Biochemist: Which surface of the target, a glutathione transferase from Echinacea, does this 63-residue minibinder cover?

Target: MPSYKYTYFTFKSRPEVNRLLFLLAGVEYENNCIDHNQYWAMRSDGKLPLLQLPILETDGRIIIQSRAIQRYLAKKFGFYGNGVEDELLIDEAVETAEEILDYALPWIYRELDEKKNAEIKKEYWDYHGPRLLPFLEKRLEGSTSGFFVGDSLTVADLSVFNAIDILSDCAPEELTSYKKLLEHKAKIETNPKLTKYIGERQLVPIRQTFLGIIALKEKEKSK

Starting binder: MKERIAKMTFEEQEELFNEALDEDDILGTASVVIDSLLAAGDDDHRIQFAYDLAQKLLEHLEQ

Here is the predicted structure of the unmutated complex.
Amino acid sequence: MPSYKYTYFTFKSRPEVNRLLFLLAGVEYENNCIDHNQYWAMRSDGKLPLLQLPILETDGRIIIQSRAIQRYLAKKFGFYGNGVEDELLIDEAVETAEEILDYALPWIYRELDEKKNAEIKKEYWDYHGPRLLPFLEKRLEGSTSGFFVGDSLTVADLSVFNAIDILSDCAPEELTSYKKLLEHKAKIETNPKLTKYIGERQLVPIRQTFLGIIALKEKEKSK
Amino acid sequence: MKERIAKMTFEEQEELFNEALDEDDILGTASVVIDSLLAAGDDDHRIQFAYDLAQKLLEHLEQ
Repeated sequence: MPSYKYTYFTFKSRPEVNRLLFLLAGVEYENNCIDHNQYWAMRSDGKLPLLQLPILETDGRIIIQSRAIQRYLAKKFGFYGNGVEDELLIDEAVETAEEILDYALPWIYRELDEKKNAEIKKEYWDYHGPRLLPFLEKRLEGSTSGFFVGDSLTVADLSVFNAIDILSDCAPEELTSYKKLLEHKAKIETNPKLTKYIGERQLVPIRQTFLGIIALKEKEKSK
Repeated sequence: MKERIAKMTFEEQEELFNEALDEDDILGTASVVIDSLLAAGDDDHRIQFAYDLAQKLLEHLEQ
């Protein structure tokens, strides 16, 4: 029986989709969540070809790049549709979800100056959110299955779920008008193969901790 | 100082951060180490490292 060891950090981001793919497939894997000390040890030991996570270890090899792993697993496990037209529609949804995350991560995970954070977040919800989220919402409005492509769950559904789940943790008030996206999120959360993991995962609250640092810095500016 | 910290190794940055906490140099040094990590690049390991240090800083203040 092949062993799979998937290594990433202790928070959810783009690479979370791969954890969900293993679970959806019913394929056993080791979910290796590491901190900065463990990352440094792996990097120093030559285990990280690009000095980056995630990596997937299987069959004596190290597979790299979150999106390459995602495509590999989706194809291997049968969650990439049937033929080039399905793949096109899946890729459109995945790349749209990816862009939703790319523009969100700065205000969620990177900017600790209060004023700059607020400006980035405002631009996101004034421009990026309104141009990206309605595209996905409209795709779901046209769907009779409730999935993005065809009548079964694909990596498109997991990728969009992950992006919306991260936004929902951080700015739920901004999502209330996206009824189909919220229905889709609930549909994925209640999938029998995923629901236990999603309800029990203990990923660290990076955004909340960083808000604490922002507040500390603002308190000292007022002195 | 932010630029100088950004050129340090991760081990040197962590040592500086821990030393700053021991001396209760919170906003002068400890906070700046965290800012320097995130400003140096978009890598996910920087997010994790900054989080781990931020957690230590906030826990220090609760004592």

Structural biologist: It lies across aromatic and polar residues near the target's N-terminus, an arginine in mid-chain, and the largely hydrophobic face of a C-terminal helix, mainly using its own third and fourth helices. All structures and binding effects here are computed predictions, with no experimental measurements behind them.

Biochemist: Each candidate mutates the parent, the best binder so far. What does Asp35Tyr + Asp52Ser do?

Structural biologist: Predicted binding is reduced. Binder position 35 trades a salt bridge with target Lys217 for contacts with target Leu112 and Ile214. Position 52 gives up hydrogen bonding to target His36 and rests against target Tyr39 and Trp40. The whole binder shifts, so blame is hard to assign.

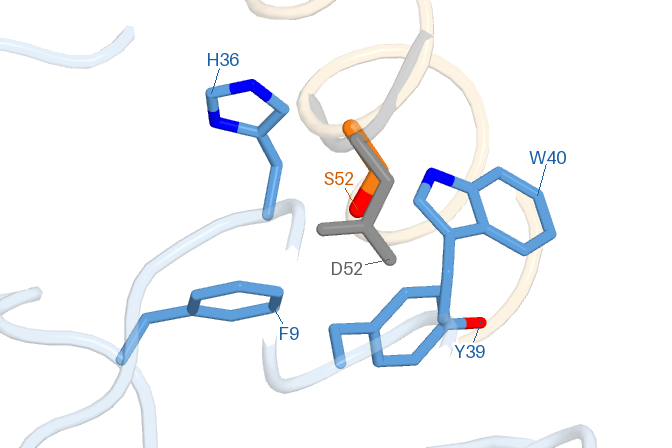
Asp52Ser near target Phe9, His36, Tyr39 and Trp40, with the old binder overlaid on the new pose (old side chain gray, new orange, target residues blue). Only one of the repeated predictions is pictured each time, with dashes for its possible hydrogen bonds; the text follows the consensus of the predictions, so the two can differ.

Biochemist: And Gln48His + Tyr51Val?

Structural biologist: That candidate is expected to be a weaker binder. His48 lacks the glutamine's hydrogen bonds to target Thr10, and the smaller Val51 no longer reaches target Pro205. Either loss could matter.

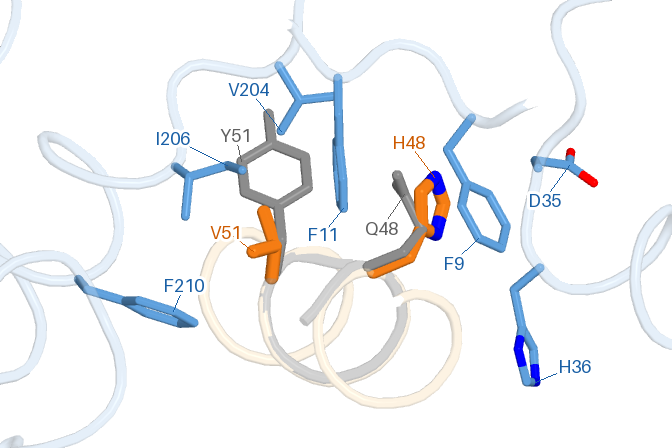
Gln48His + Tyr51Val among target Phe9, Phe11, His36, Val204 and Phe210.

Biochemist: What about Phe10Ile + Asp44Ser?

Structural biologist: The pair is predicted to be very harmful. Binder position 10 still touches target Trp40, while Ser44 loses the aspartate's hydrogen bond to target Tyr8 and its contact with target Phe11. The two effects can't be separated.

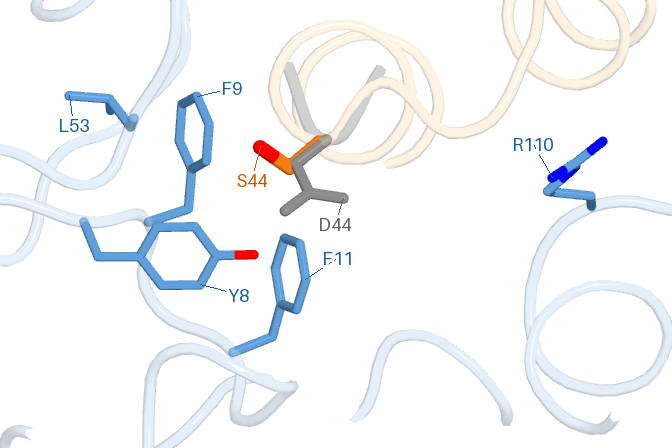
Asp44Ser beside target Tyr8, Phe9 and Phe11.

Biochemist: How does Leu27Tyr fare?

Structural biologist: Predicted binding is sharply reduced. The leucine lies against target Leu216 and Glu220, the tyrosine against target Lys219 and Glu220. Losing a hydrophobic partner may contribute in this parent.

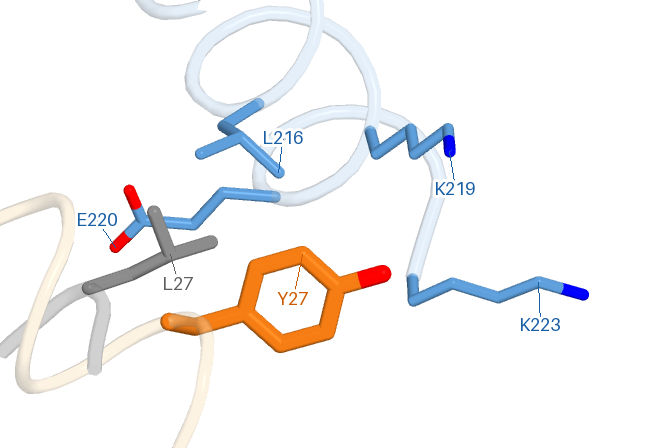
Leu27Tyr with target Leu216, Lys219 and Glu220.

Biochemist: And Leu37Phe + Ile47Trp?

Structural biologist: This is predicted to be helpful, and it becomes the parent. Binder Leu37 has no consistent partner, whereas Phe37 reaches target Arg110, Leu112 and Phe210, plausibly covering more nonpolar surface with its ring. Trp47 keeps the isoleucine's neighbors, target Phe11, Tyr109, Arg110 and Ile206. This candidate alone can't tell us which mutation helps.

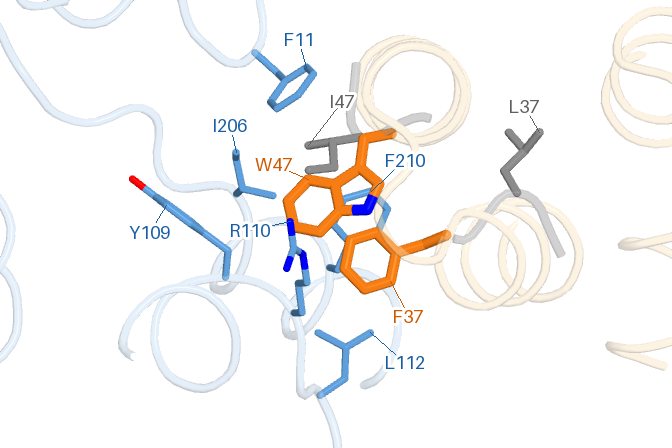
Leu37Phe + Ile47Trp among target Phe11, Arg110, Leu112 and Phe210.

Biochemist: What does Leu27Tyr do in this new parent?

Structural biologist: It is expected to weaken binding. Both side chains touch target Lys217, Glu220 and Lys221. Elsewhere, some packing is gained, but binder Phe37 leaves target Arg110 and binder Gln48 loses its hydrogen bond to the target's Phe11 backbone, so the cost may be indirect.

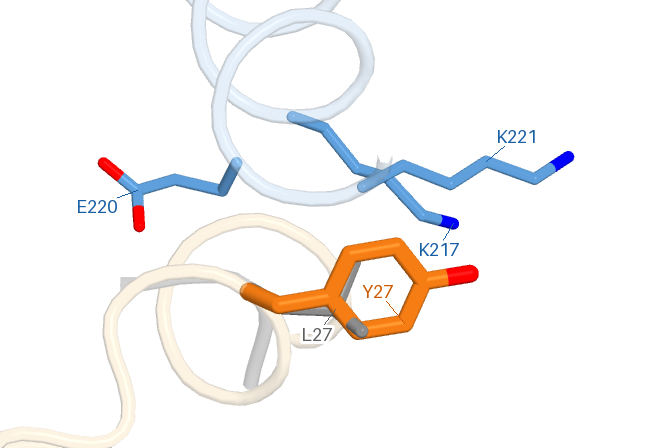
Leu27Tyr beside target Lys217, Glu220 and Lys221.

Biochemist: What happens with Gln48Arg + Leu57Phe?

Structural biologist: A much weaker binder is expected. Arg48 stays against target Phe9 and Phe11 but lacks the glutamine's hydrogen bonds to target Thr10 and Phe11. Phe57, like the leucine, touches target Ile213 and Leu216. I suspect the long, charged arginine fits poorly, though it isn't isolated here.

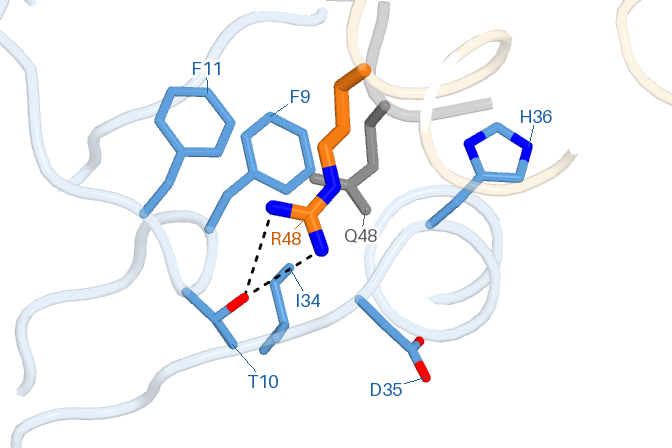
Gln48Arg near target Phe9, Thr10, Phe11 and Asp35.

Biochemist: And Val33Ala + Tyr51Trp?

Structural biologist: Predicted binding is improved, and both mutations carry forward. Ala33 largely withdraws from the valine's partners, target Phe210 and Ile213. Trp51 keeps target Phe11, Val204 and Thr209, loses Phe210, and adds Pro205 and Ile206. The broader ring may suit that nonpolar patch, although the alanine could also help by making room.

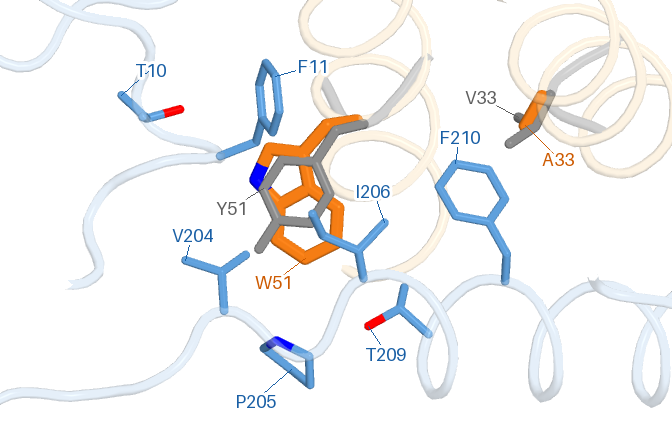
Val33Ala + Tyr51Trp with target Phe11, Val204, Pro205, Ile206 and Phe210.

Biochemist: How about Phe37Gln + Gln48Glu?

Structural biologist: That is predicted to be severely harmful. No reliable bound arrangement emerges, so I can't describe new contacts. The mutations remove the ring lying against target Leu112 and Phe210, and the amide that bonds to target Thr10 and Phe11.

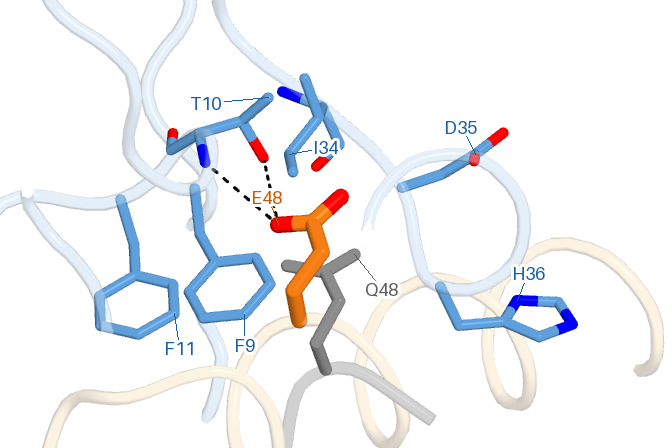
Gln48Glu with target Phe9, Thr10, Phe11 and Asp35.

Biochemist: And Ile26Val + Asp44Glu?

Structural biologist: Predicted binding is reduced. Val26 retains contact with target Leu216 and Glu220. Glu44, however, loses the aspartate's salt bridge with target Lys12 and its packing against target Phe9 and Phe11, only grazing other residues. The charge is the same, so side-chain length may matter.

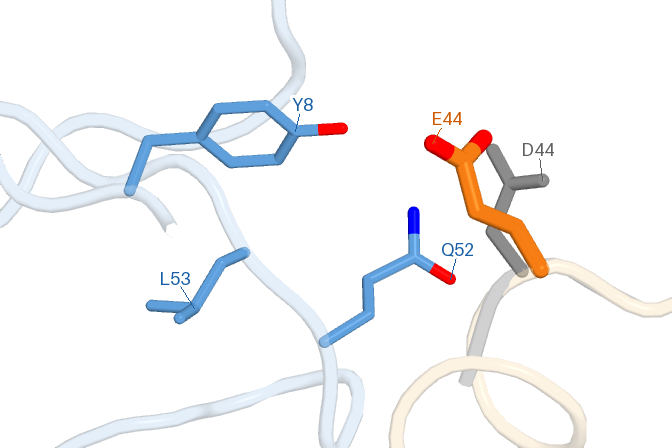
Asp44Glu near target Tyr8, Gln52 and Leu53, with the old binder overlaid on the new pose.

Biochemist: What does Gln48Glu do alone?

Structural biologist: It is predicted to be harmful. The hydrogen bonds to target Thr10 and Phe11 disappear. Glutamate can't donate hydrogen bonds as an amide does, and it puts a negative charge beside target Asp35, both plausible costs. The drop is smaller than with Phe37Gln included, which suggests that binder Phe37 matters too.

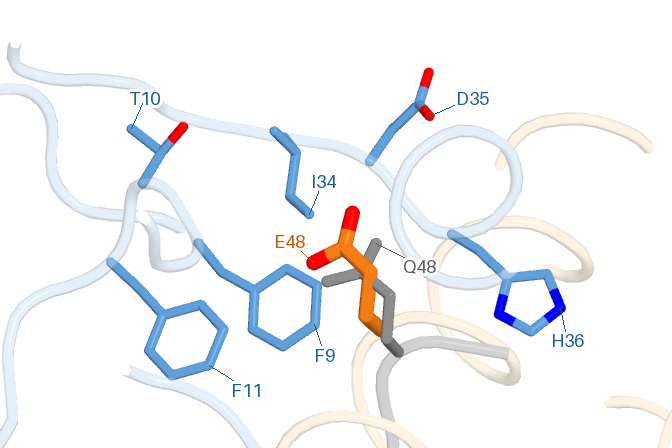
Gln48Glu beside target Thr10, Phe11, Asp35 and His36.

Biochemist: And Gly41Arg, in the binder's loop?

Structural biologist: Expect a weaker binder. Either residue makes a backbone hydrogen bond to target Arg110, and the arginine adds no partner. Binder Asp44 loses its salt bridge and binder Gln48 loses target Phe11, perhaps because the loop needs glycine's flexibility to position the following helix.

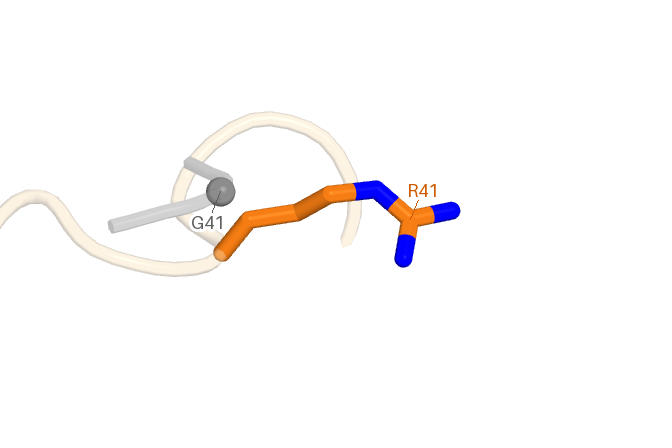
Gly41Arg, with no target residue near enough to draw.

Biochemist: What about reverting position 47 with Trp47Ile?

Structural biologist: This candidate is expected to be a stronger binder and takes over as parent. Ile47 keeps target Phe11 and Arg110 but drops Tyr109, while binder Gln48 gains contact with target His36. Those contacts don't clearly explain the gain. The result hints that Phe37 drives the earlier paired improvement, though the background has changed.

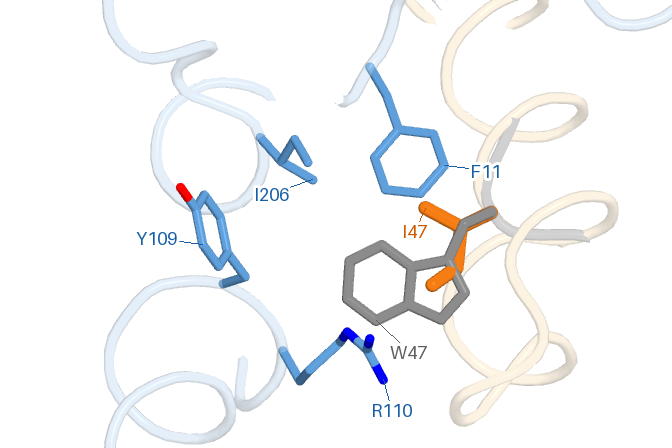
Trp47Ile among target Phe11, Tyr109, Arg110 and Ile206.

Biochemist: And Ile26His?

Structural biologist: Predicted binding is essentially unchanged, so the parent stays. The histidine keeps target Glu220 and lets go of target Leu216, suggesting that this hydrophobic contact is dispensable.

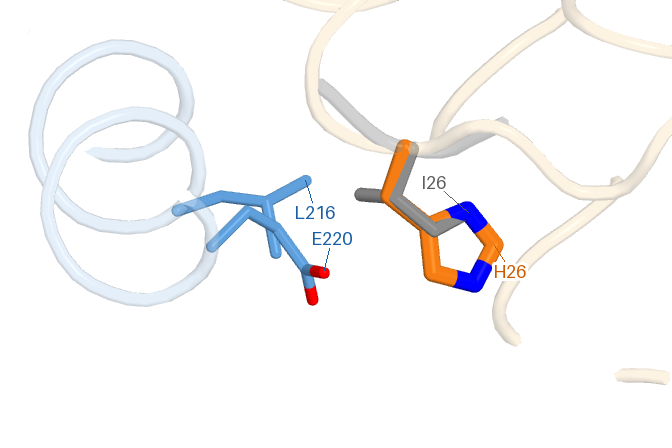
Ile26His beside target Leu216 and Glu220.

Biochemist: How does Asp52Glu + Ala54Leu do?

Structural biologist: It is predicted to be very harmful. Glu52 keeps both the hydrogen bond to the target's His36 backbone and the like-charge pairing with target Asp35. Leu54 extends beyond target Phe210 to Thr209 and Ile213, but binder Ile26 and Ala30 lose their contacts with that helix. The added bulk may wedge the surfaces apart.

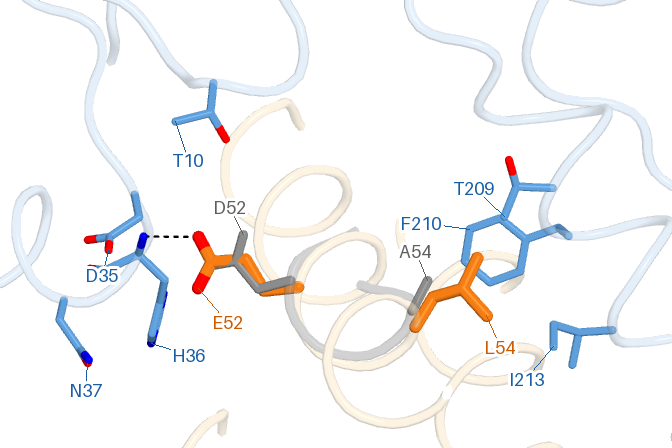
Asp52Glu + Ala54Leu with target Asp35, His36, Thr209, Phe210 and Ile213.

Biochemist: And Ala30Val?

Structural biologist: Predicted binding is greatly reduced. The alanine sits against target Lys217, and the valine variant can't be placed on the target with confidence. There may be no room for a branched side chain.

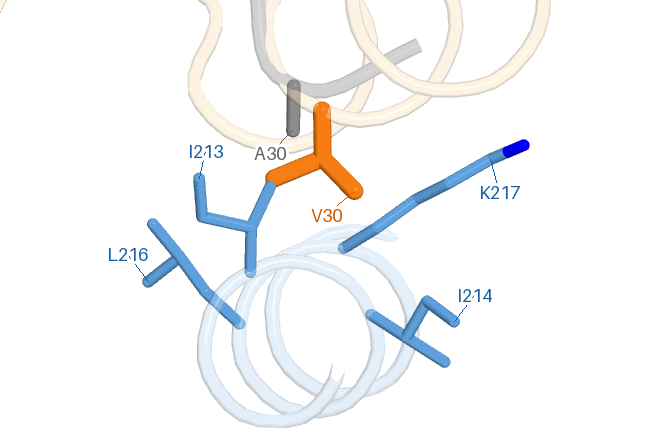
Ala30Val overlaid on the parent's pose, near target Ile213, Ile214, Leu216 and Lys217.

Biochemist: What does Leu27Tyr do in the current parent?

Structural biologist: Here it is predicted to be harmless, but it isn't kept. The tyrosine retains the leucine's contacts with target Lys217 and Lys221 and adds Glu220. Its effect appears to depend on the surrounding design, and local contacts don't explain the difference.

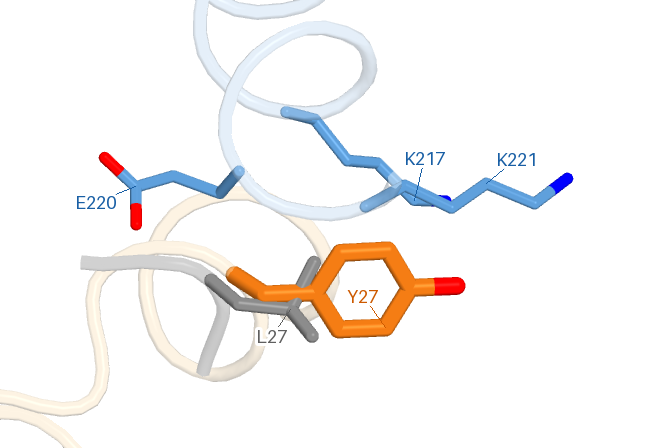
Leu27Tyr with target Lys217, Glu220 and Lys221.

Biochemist: And Ile47Thr?

Structural biologist: Predicted binding is about the same, and the parent keeps isoleucine. The threonine still touches target Phe11 and replaces packing against target Arg110 with a hydrogen bond, apparently an even exchange.

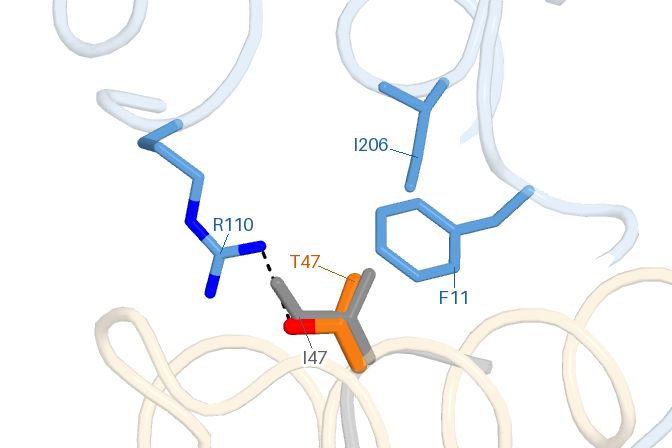
Ile47Thr near target Phe11, Arg110 and Ile206.

Biochemist: Which design is best overall?

Structural biologist: The one carrying Val33Ala + Leu37Phe + Tyr51Trp, which is expected to be a much stronger binder than the start and has a confidently predicted interface.

Final binder: MKERIAKMTFEEQEELFNEALDEDDILGTASVAIDSFLAAGDDDHRIQFAWDLAQKLLEHLEQ

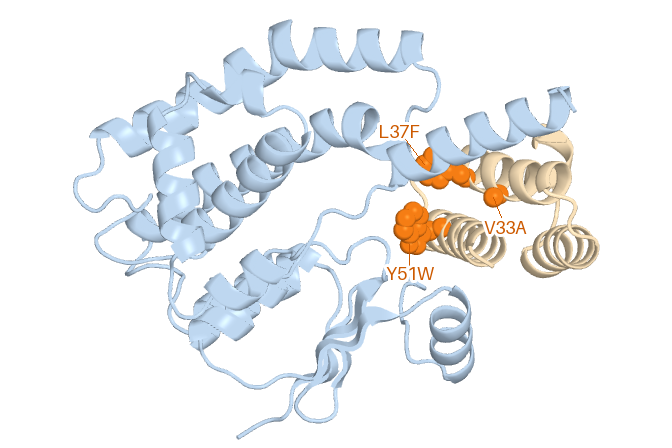
The whole final complex, with the target pale blue, the binder pale orange and side chains that differ from the start as orange spheres.

Biochemist: So what does this target want from a binder?

Structural biologist: The predictions favor aromatic cover of its nonpolar surface: binder Phe37 against target Leu112, Ile206 and Phe210, and binder Trp51, introduced together with Ala33, against target Phe11 and Val204 to Ile206. They also favor a neutral glutamine at binder position 48, hydrogen bonding to target Thr10 and the Phe11 backbone. Around these, binder Asp42 and Asp44 form salt bridges with target Arg110 and Lys12, respectively.

On the binder, isoleucine or threonine is enough at 47, and 26 tolerates histidine. The predictions argue for keeping alanine at 30 and glycine at 41, and for avoiding charge at 48, tryptophan at 47 and tyrosine at 27, which is neutral at best. Less firmly, because the mutations come in pairs, they discourage replacing Asp44 or enlarging positions 52 and 54 together.